Researcher: The binder covers a mostly helical surface, edged by loops, on an EthD domain-containing protein from Coriobacteriia.

The target sequence is: MISRISLLKCKEGVSEEAFREGMMGDVRDVIARMPQLRKCEIDFVTDRQQRSHLGRGAIDIDGFIEMFFDSYGDMQQAMDEAGDALLAALEPLVEEPVSTLVAVKKVDTPVPAYLDGKAIKRVSFCDRAEGVDAATFHDEWWYTHSLLVKLMSGYCGYNQNLVIDRMVQGASVHYADLPVEGMVEFWFEDMDAFDECYSTVGFKLRASVHAAEFIGTVTTYFVEAVPVELQN

The starting binder, a three-helix miniprotein of 74 residues, is: LLEEFVESTKQLRKSRVVALSFPPADRAEYDSLIQQIRQVLFAPDAESEAGVDRVIDLMKQIATLANDFKKRNA

The predicted pose of the binder on its target:
Amino acid sequence: MISRISLLKCKEGVSEEAFREGMMGDVRDVIARMPQLRKCEIDFVTDRQQRSHLGRGAIDIDGFIEMFFDSYGDMQQAMDEAGDALLAALEPLVEEPVSTLVAVKKVDTPVPAYLDGKAIKRVSFCDRAEGVDAATFHDEWWYTHSLLVKLMSGYCGYNQNLVIDRMVQGASVHYADLPVEGMVEFWFEDMDAFDECYSTVGFKLRASVHAAEFIGTVTTYFVEAVPVELQN
Amino acid sequence: LLEEFVESTKQLRKSRVVALSFPPADRAEYDSLIQQIRQVLFAPDAESEAGVDRVIDLMKQIATLANDFKKRNA
């Protein structure tokens, strides 16, 4: 499954309330009619505290749009038809240029149905450590790291987005222009589950020690994920 | 123990940067130590005091390898 993740920073003077209202208004209306789109959520940042032993990266956002497509071609057709309308709807709310990640999404641990919409969502944006190429990051993060994370407890959902393309205002750019190689999503039943998971030696051991070999920085957020009801 | 773990992980990151310059013999030793760390991380007792102590010890051996390399090339 292809994910398209638009990274959003509010314009100066746009309040948190105004941002939410605009996103759930005109922006949502463009998204809801977008062709080929299979699923979408709008994620609002609720907590920016860095809770990682790795240094924080340069990503600075107030929210993101996560879109899902069956293929890269379907995503391209959707953006060819509705991409300008999406950027126009975003323009009064967010800084330009809008940065976007295109990724292959893997569901490592699906969120249980009884927790859908109730679990706490945490996202992390990862870049490559110095001297690490994309192939090495892919081998370590996509395969080895996910196996280590599956040995841990305390989370109820775990997804990985491996970045395959990166865009600035809809145009593909090089890694150096938007240096993000992966985006991980974790879910927790509640904050007590998160605190317990994150305070364990096991989490720090597996997440930090292995990550030190191939991840440069990690930028973390808690988010409120709001599903978009599609009318396409 | 937690403070020692955090400091050793920071040193591991610094040692990795030094290891980018390793000749084949030092690189082979570095890779062997990394593989030993991974074996502990996958072990059922990774989170035990012994498992944590073993990972810290291996990270310190990597730091020593990096420091010895720097001395030979000073």
């Amino acid at each position: 499954m292809i994910s398209r993740i638009s990274l959003l920073k509010c314009k100066e003077g746009v309040s948190e309330e105004a941002f939410r209202e605009g996103m759930m208004g005109d922006v949502r209306d463009v998204i809801a009619r977008m062709p080929q789109l299979r699923k979408c959520e709008i994620d609002f940042v609720t907590d920016r505290q860095q809770r990682s032993h790795l240094g924080r990266g340069a990503i600075d956002i107030d929210g993101f749009i996560e879109m899902f497509f069956d293929s890269y071609g379907d995503m391209q057709q959707a953006m060819d038809e509705a991409g300008d309308a999406l950027l126009a709807a975003l323009e009064p709310l967010v800084e330009e240029p809008v940065s976007t990640l295109v990724a292959v999404k893997k569901v490592d641990t699906p969120v249980p149905a009884y927790l859908d919409g109730k679990a706490i969502k945490r996202v992390s944006f990862c870049d490559r450590a110095e001297g690490v190429d994309a192939a090495t990051f892919h081998d370590e993060w996509w395969y080895t790291h996910s196996l280590l994370v599956k040995l841990m407890s305390g989370y109820c959902g775990y997804n990985q987005n491996l970045v395959i393309d990166r865009m600035v205002q809809g145009a593909s750019v090089h890694y150096a222009d938007l240096p993000v190689e992966g985006m991980v999503e974790f879910w927790f039943e509640d904050m007590d589950a998160f605190d317990e998971c994150y305070s364990t030696v096991g989490f720090k051991l597996r997440a930090s020690v292995h990550a030190a070999e191939f991840i440069g920085t990690v930028t973390t957020y808690f988010v409120e994920a709001v599903p978009v009801e599609l009318q396409n | 123990l937690l403070e020692e773990f955090v400091e050793s992980t920071k040193q591991l990151r610094k040692s990795r940067v030094v290891a980018l310059s390793f000749p084949p013999a030092d690189r082979a030793e570095y890779d062997s130590l990394i593989q030993q760390i991974r074996q502990v991380l996958f072990a059922p007792d990774a989170e035990s005091e012994a498992g944590v102590d073993r990972v810290i010890d291996l990270m310190k051996q990597i730091a020593t390898l990096a420091n010895d390399f720097k001395k030979r090339n000073a």

Modeller: Every structure and outcome here is computed, and none has been confirmed by experiment. Each trial makes a replacement in the template, meaning the best binder so far.

Researcher: Quick check on Glu47 to Ser: gain, loss, or wash?

Modeller: A large predicted loss. In the template, this binder loop residue rests on the target's Gly202 and forms a salt bridge with its Arg206. The variant cannot be placed reliably, perhaps because serine has neither the charge nor the reach for those contacts.

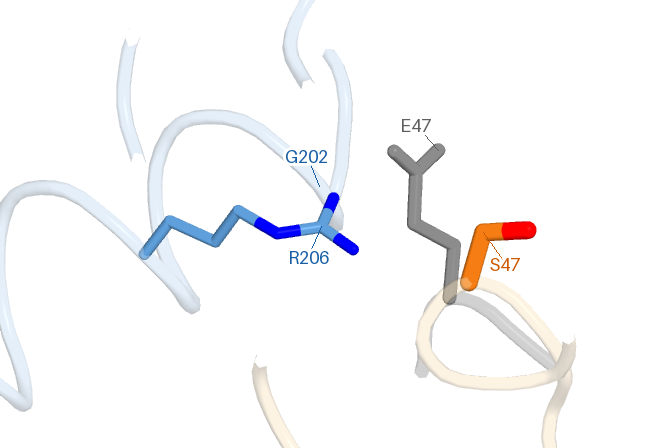
Glu47 to Ser, overlaid on the template's pose, with the old side chain gray, the new one orange, and target Gly202 and Arg206 blue. In every panel, a dashed line is a polar contact in that particular model; the text follows the consensus of the predictions, so the two can differ.

Researcher: Would you classify Arg16 to Ile as affinity-enhancing, affinity-reducing, or neutral?

Modeller: Strongly affinity-reducing, as modelled. From helix 1, the arginine hydrogen-bonds to the backbone of target Glu130 and lies against Glu213. An isoleucine side chain cannot donate that bond, which may be why no dependable binding arrangement emerges.

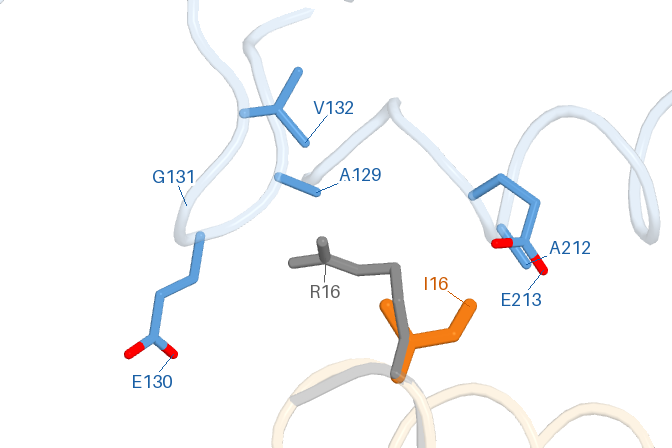
Arg16 to Ile, overlaid on the template's pose near target Glu130 and Glu213.

Researcher: Does the Met59 to Gln variant lose affinity?

Modeller: No, predicted affinity is about the same, and the template keeps methionine. This helix 3 residue sits against target Val209, which glutamine only grazes. Binder Thr9 and Leu41 pick up contact with that valine, possibly compensating.

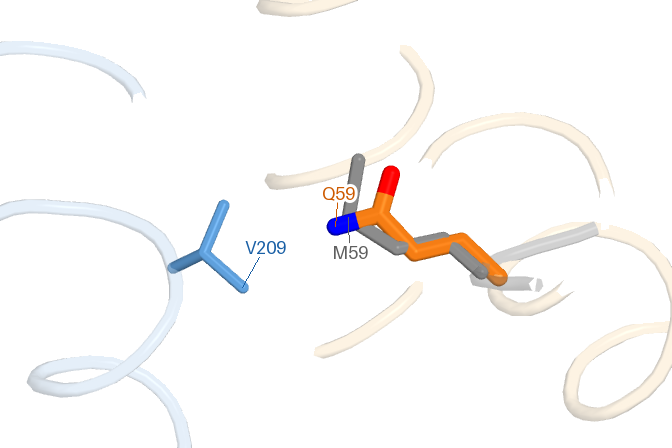
Met59 to Gln beside target Val209.

Researcher: Rank Met59 to Phe against the template: which binds more strongly?

Modeller: The template is predicted to. Phenylalanine still meets target Val209, and binder Leu41 gains contact there, but binder Val55 loses it. The rigid ring may fit among its neighbours less easily than a flexible chain.

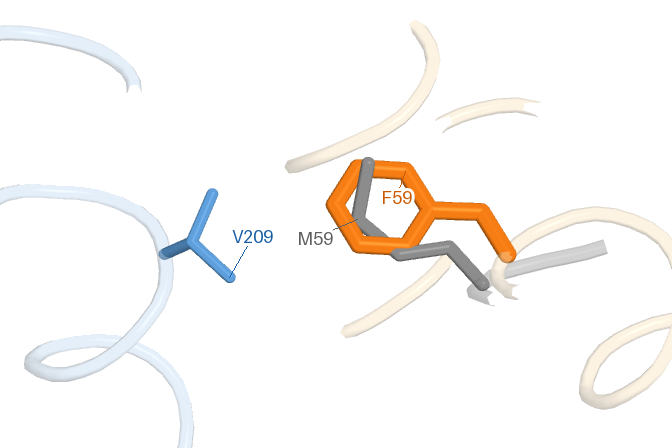
Met59 to Phe beside target Val209.

Researcher: Is Leu41 to Asp a gain, a loss, or a wash?

Modeller: A large computed loss. This helix 2 leucine nestles against target Leu148 and Leu205, while its backbone hydrogen-bonds to target Arg206. The variant has no trustworthy placement, probably because burying a charge among leucines is costly.

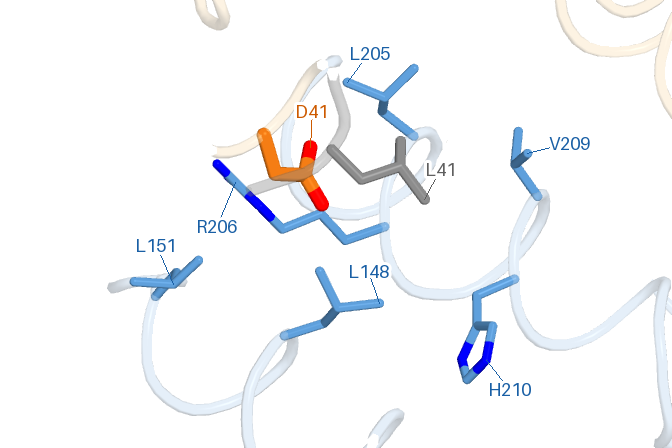
Leu41 to Asp, overlaid on the template's pose among target Leu148, Leu205 and Arg206.

Researcher: How would you classify Leu12 to Phe?

Modeller: Affinity-enhancing in the prediction, so Phe12 enters the template. Leucine on helix 1 only brushes target Val209 and Ala212, whereas the ring settles against Ala212 and Glu213, apparently filling spare room. Binder Leu2 and Phe5 also gain contact with target Val201, and binder Val6 with target His53.

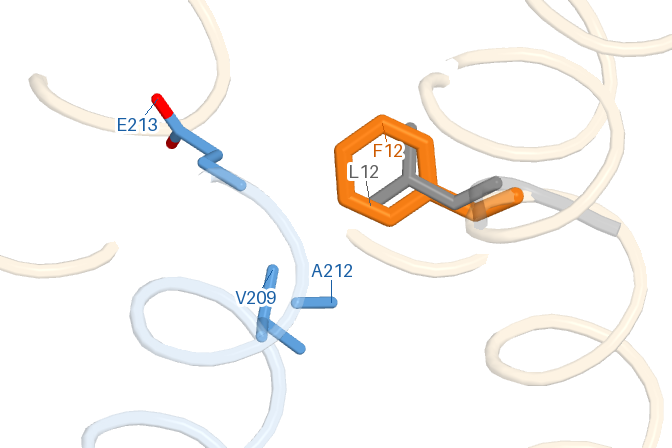
Leu12 to Phe with target Val209, Ala212 and Glu213.

Researcher: Does Phe5 to Gln cost affinity?

Modeller: No, modelled affinity is roughly preserved, and the template is unchanged. The helix 1 ring touches target Val201, Lys204, Leu205 and Val209. Glutamine keeps Lys204 and Leu205 and adds a hydrogen bond to the Lys204 backbone. That may offset the lost packing, which includes binder Leu2 against target Val201.

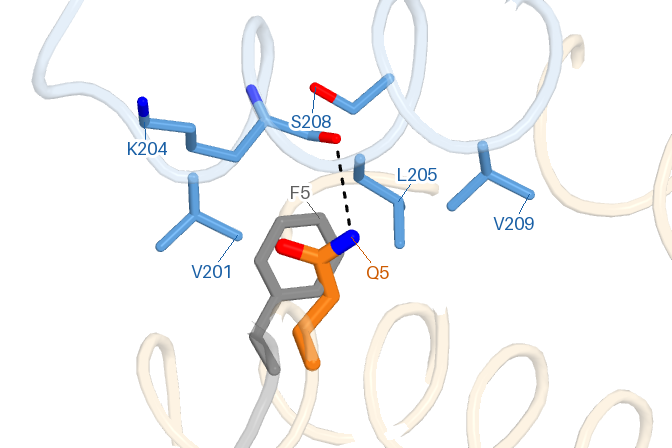
Phe5 to Gln with target Val201, Lys204, Leu205 and Val209.

Researcher: Which binds more strongly, Arg16 to Leu or the template?

Modeller: The template, by a wide predicted margin. Leucine, like isoleucine, leaves the binder's position uncertain. Hydrophobic bulk seems no substitute for an arginine that runs along target Glu213 and bonds to the Glu130 backbone.

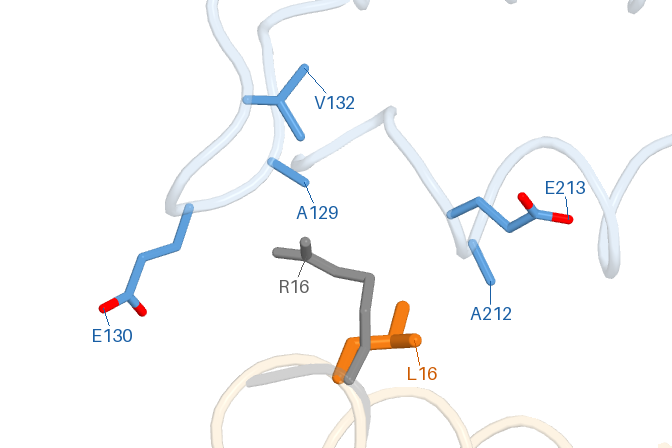
Arg16 to Leu, overlaid on the template's pose near target Glu130 and Glu213.

Researcher: Quick check on Val52 to Tyr: gain, loss, or wash?

Modeller: A heavy loss is predicted. This helix 3 valine sits against target Val201. Tyrosine may be too large for the space, though without a credible model of the complex that remains an inference.

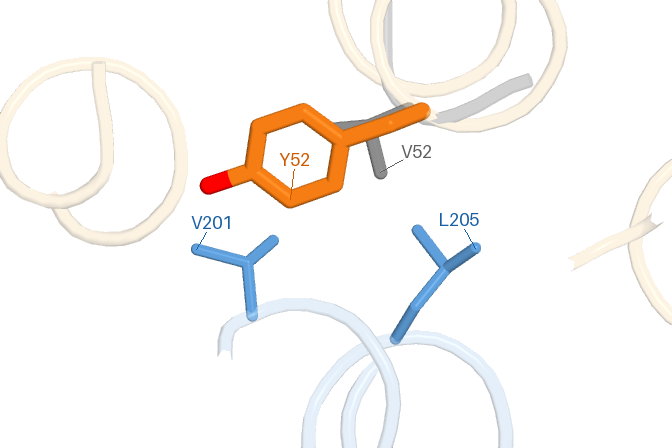
Val52 to Tyr, overlaid on the template's pose beside target Val201 and Leu205.

Researcher: Is Arg13 to Glu affinity-enhancing, affinity-reducing, or neutral?

Modeller: Sharply affinity-reducing, as computed. The helix 1 arginine lies against target Leu54 and Ala212, and the variant finds no convincing fit. Glutamate is shorter and reverses the charge, so it may both lose packing and repel the target's nearby Glu213.

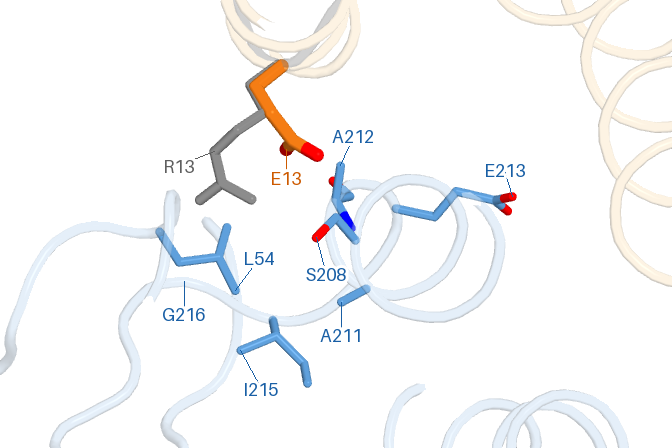
Arg13 to Glu, overlaid on the template's pose near target Leu54, Ala212 and Glu213.

Researcher: Does the Glu47 to Tyr variant lose affinity?

Modeller: Yes, predicted affinity falls. Tyrosine touches target Gly202 and Arg206 but cannot form the salt bridge, and binder Phe5 loses target Val201. Taken with serine, this suggests that packing only partly replaces the negative charge.

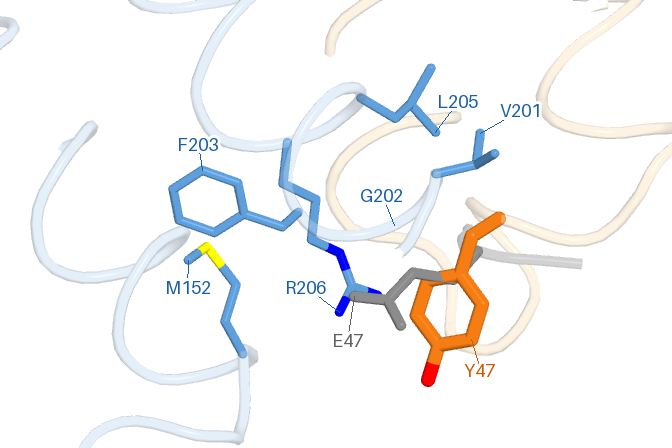
Glu47 to Tyr with target Val201, Gly202 and Arg206.

Researcher: How does Arg38 to Lys rank against the template?

Modeller: The template is expected to bind more strongly. Both side chains form salt bridges from helix 2 to target Glu140 and Glu213, so charge pairing does not explain the difference. It may lie elsewhere: binder Leu2 and Phe5 lose target Val201, and binder Val6 loses target His53.

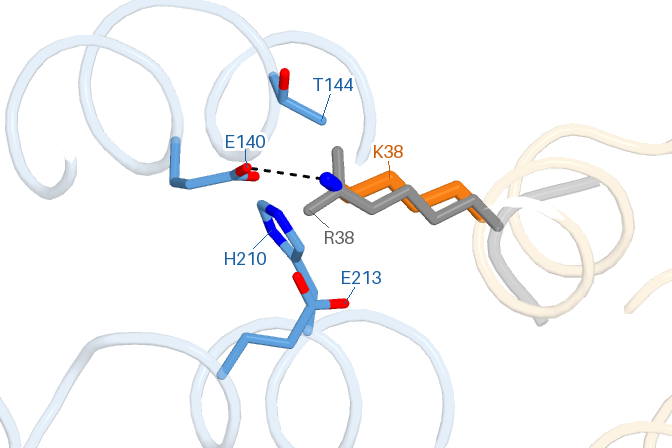
Arg38 to Lys with target Glu140 and Glu213.

Researcher: Ile34 to His: gain, loss, or wash?

Modeller: A large modelled loss. The helix 2 isoleucine leans on target Glu213. Histidine keeps that contact and adds a hydrogen bond to it, while binder Phe5 loses target Val201. These contacts do not account for so large a drop.

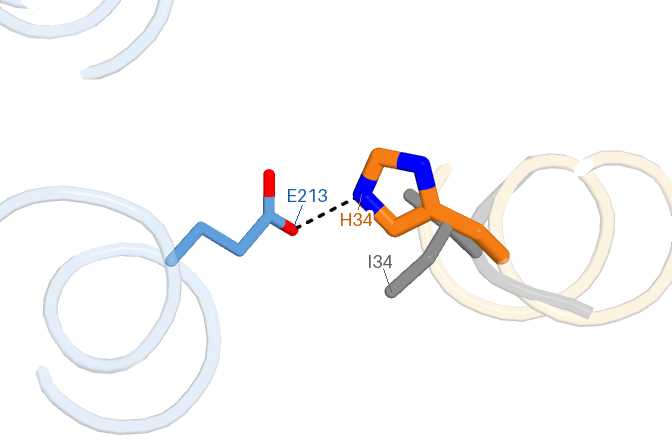
Ile34 to His beside target Glu213.

Researcher: How would you classify Ile34 to Arg?

Modeller: About neutral for predicted affinity, so isoleucine stays. Arginine trades packing against target Glu213 for a salt bridge with it. Meanwhile binder Leu2 and Phe5 part from target Val201, and binder Val6 from target His53, perhaps cancelling any benefit.

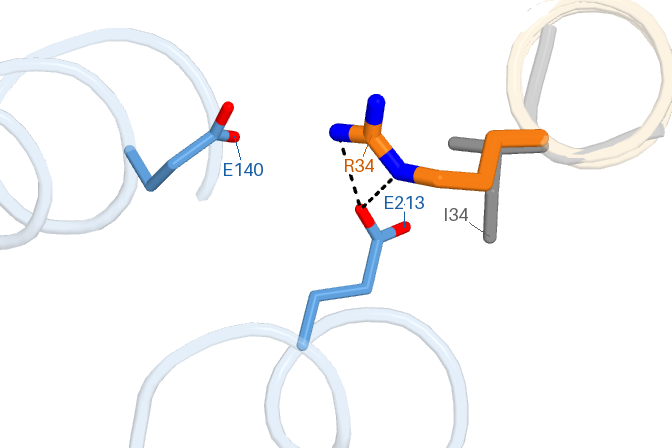
Ile34 to Arg with target Glu140 and Glu213.

Researcher: Does Arg16 to Gly lose affinity?

Modeller: Yes, a great deal in the prediction, and the binder cannot be positioned with confidence. Glycine removes the side chain that reaches target Glu130 and Glu213, and may also loosen the helix. As with isoleucine and leucine, the missing hydrogen-bond donor and positive charge are likely causes.

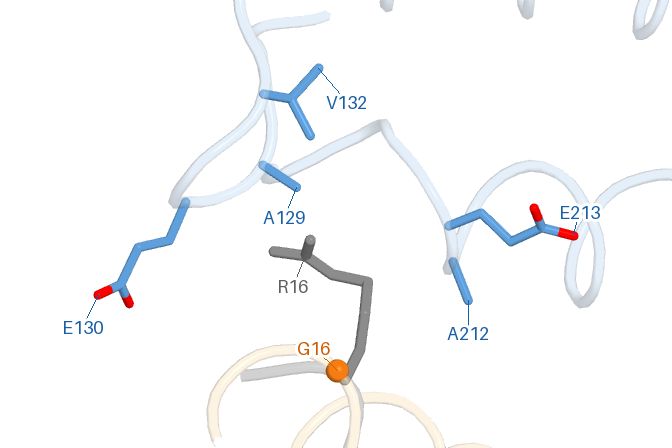
Arg16 to Gly, overlaid on the template's pose near target Glu130 and Glu213.

Researcher: Rank Phe5 to Leu against the template: which binds more strongly?

Modeller: The variant is predicted to, and it becomes the template. Leucine keeps target Lys204 and Leu205 but gives up Val201 and Val209. Binder Leu41 gains target His210, and binder Glu47 gains target Val201 as binder Val52 loses it. A smaller hydrophobic side chain may let the rest of the interface seat better.

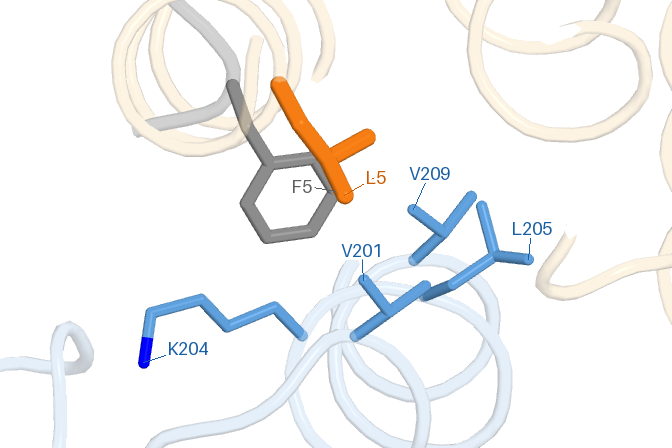
Phe5 to Leu with target Val201, Lys204, Leu205 and Val209.

Researcher: Which design ranks highest overall?

Modeller: The one carrying Leu12 to Phe and Phe5 to Leu. It ranks far above the start, with a confidently predicted interface.

Its sequence is: LLEELVESTKQFRKSRVVALSFPPADRAEYDSLIQQIRQVLFAPDAESEAGVDRVIDLMKQIATLANDFKKRNA

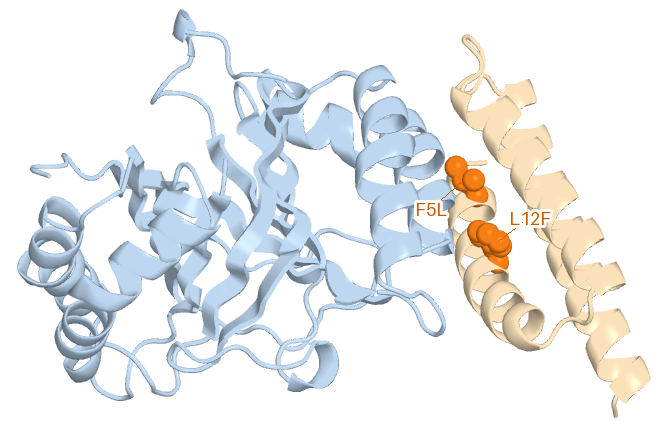
The final complex, with the target pale blue, the binder pale orange, and the replaced side chains Leu5 and Phe12 as orange spheres.

Researcher: What does this target want from a binder?

Modeller: The predictions favor a hydrophobic centre. Binder Leu41 covers target Leu148, Leu205, Val209 and His210, flanked by binder Phe42 and Val55, which no trial varies. On binder helix 1, they prefer phenylalanine at position 12, reaching target Ala212 and Glu213, and leucine at position 5, against target Lys204 and Leu205.

Around that centre they favor particular charged residues: binder Arg13 against target Leu54 and Ala212, Arg16 at the target's Glu130 backbone, Arg38 paired with target Glu140 and Glu213, and Glu47 with target Arg206. Binder position 34 accepts isoleucine or arginine, and position 59 methionine or glutamine.

They disfavor giving up those charged residues, even for lysine at binder position 38, as well as aspartate at 41, histidine at 34, and bulky rings at 52 or 59. An added hydrogen bond or salt bridge does not by itself ensure stronger predicted binding.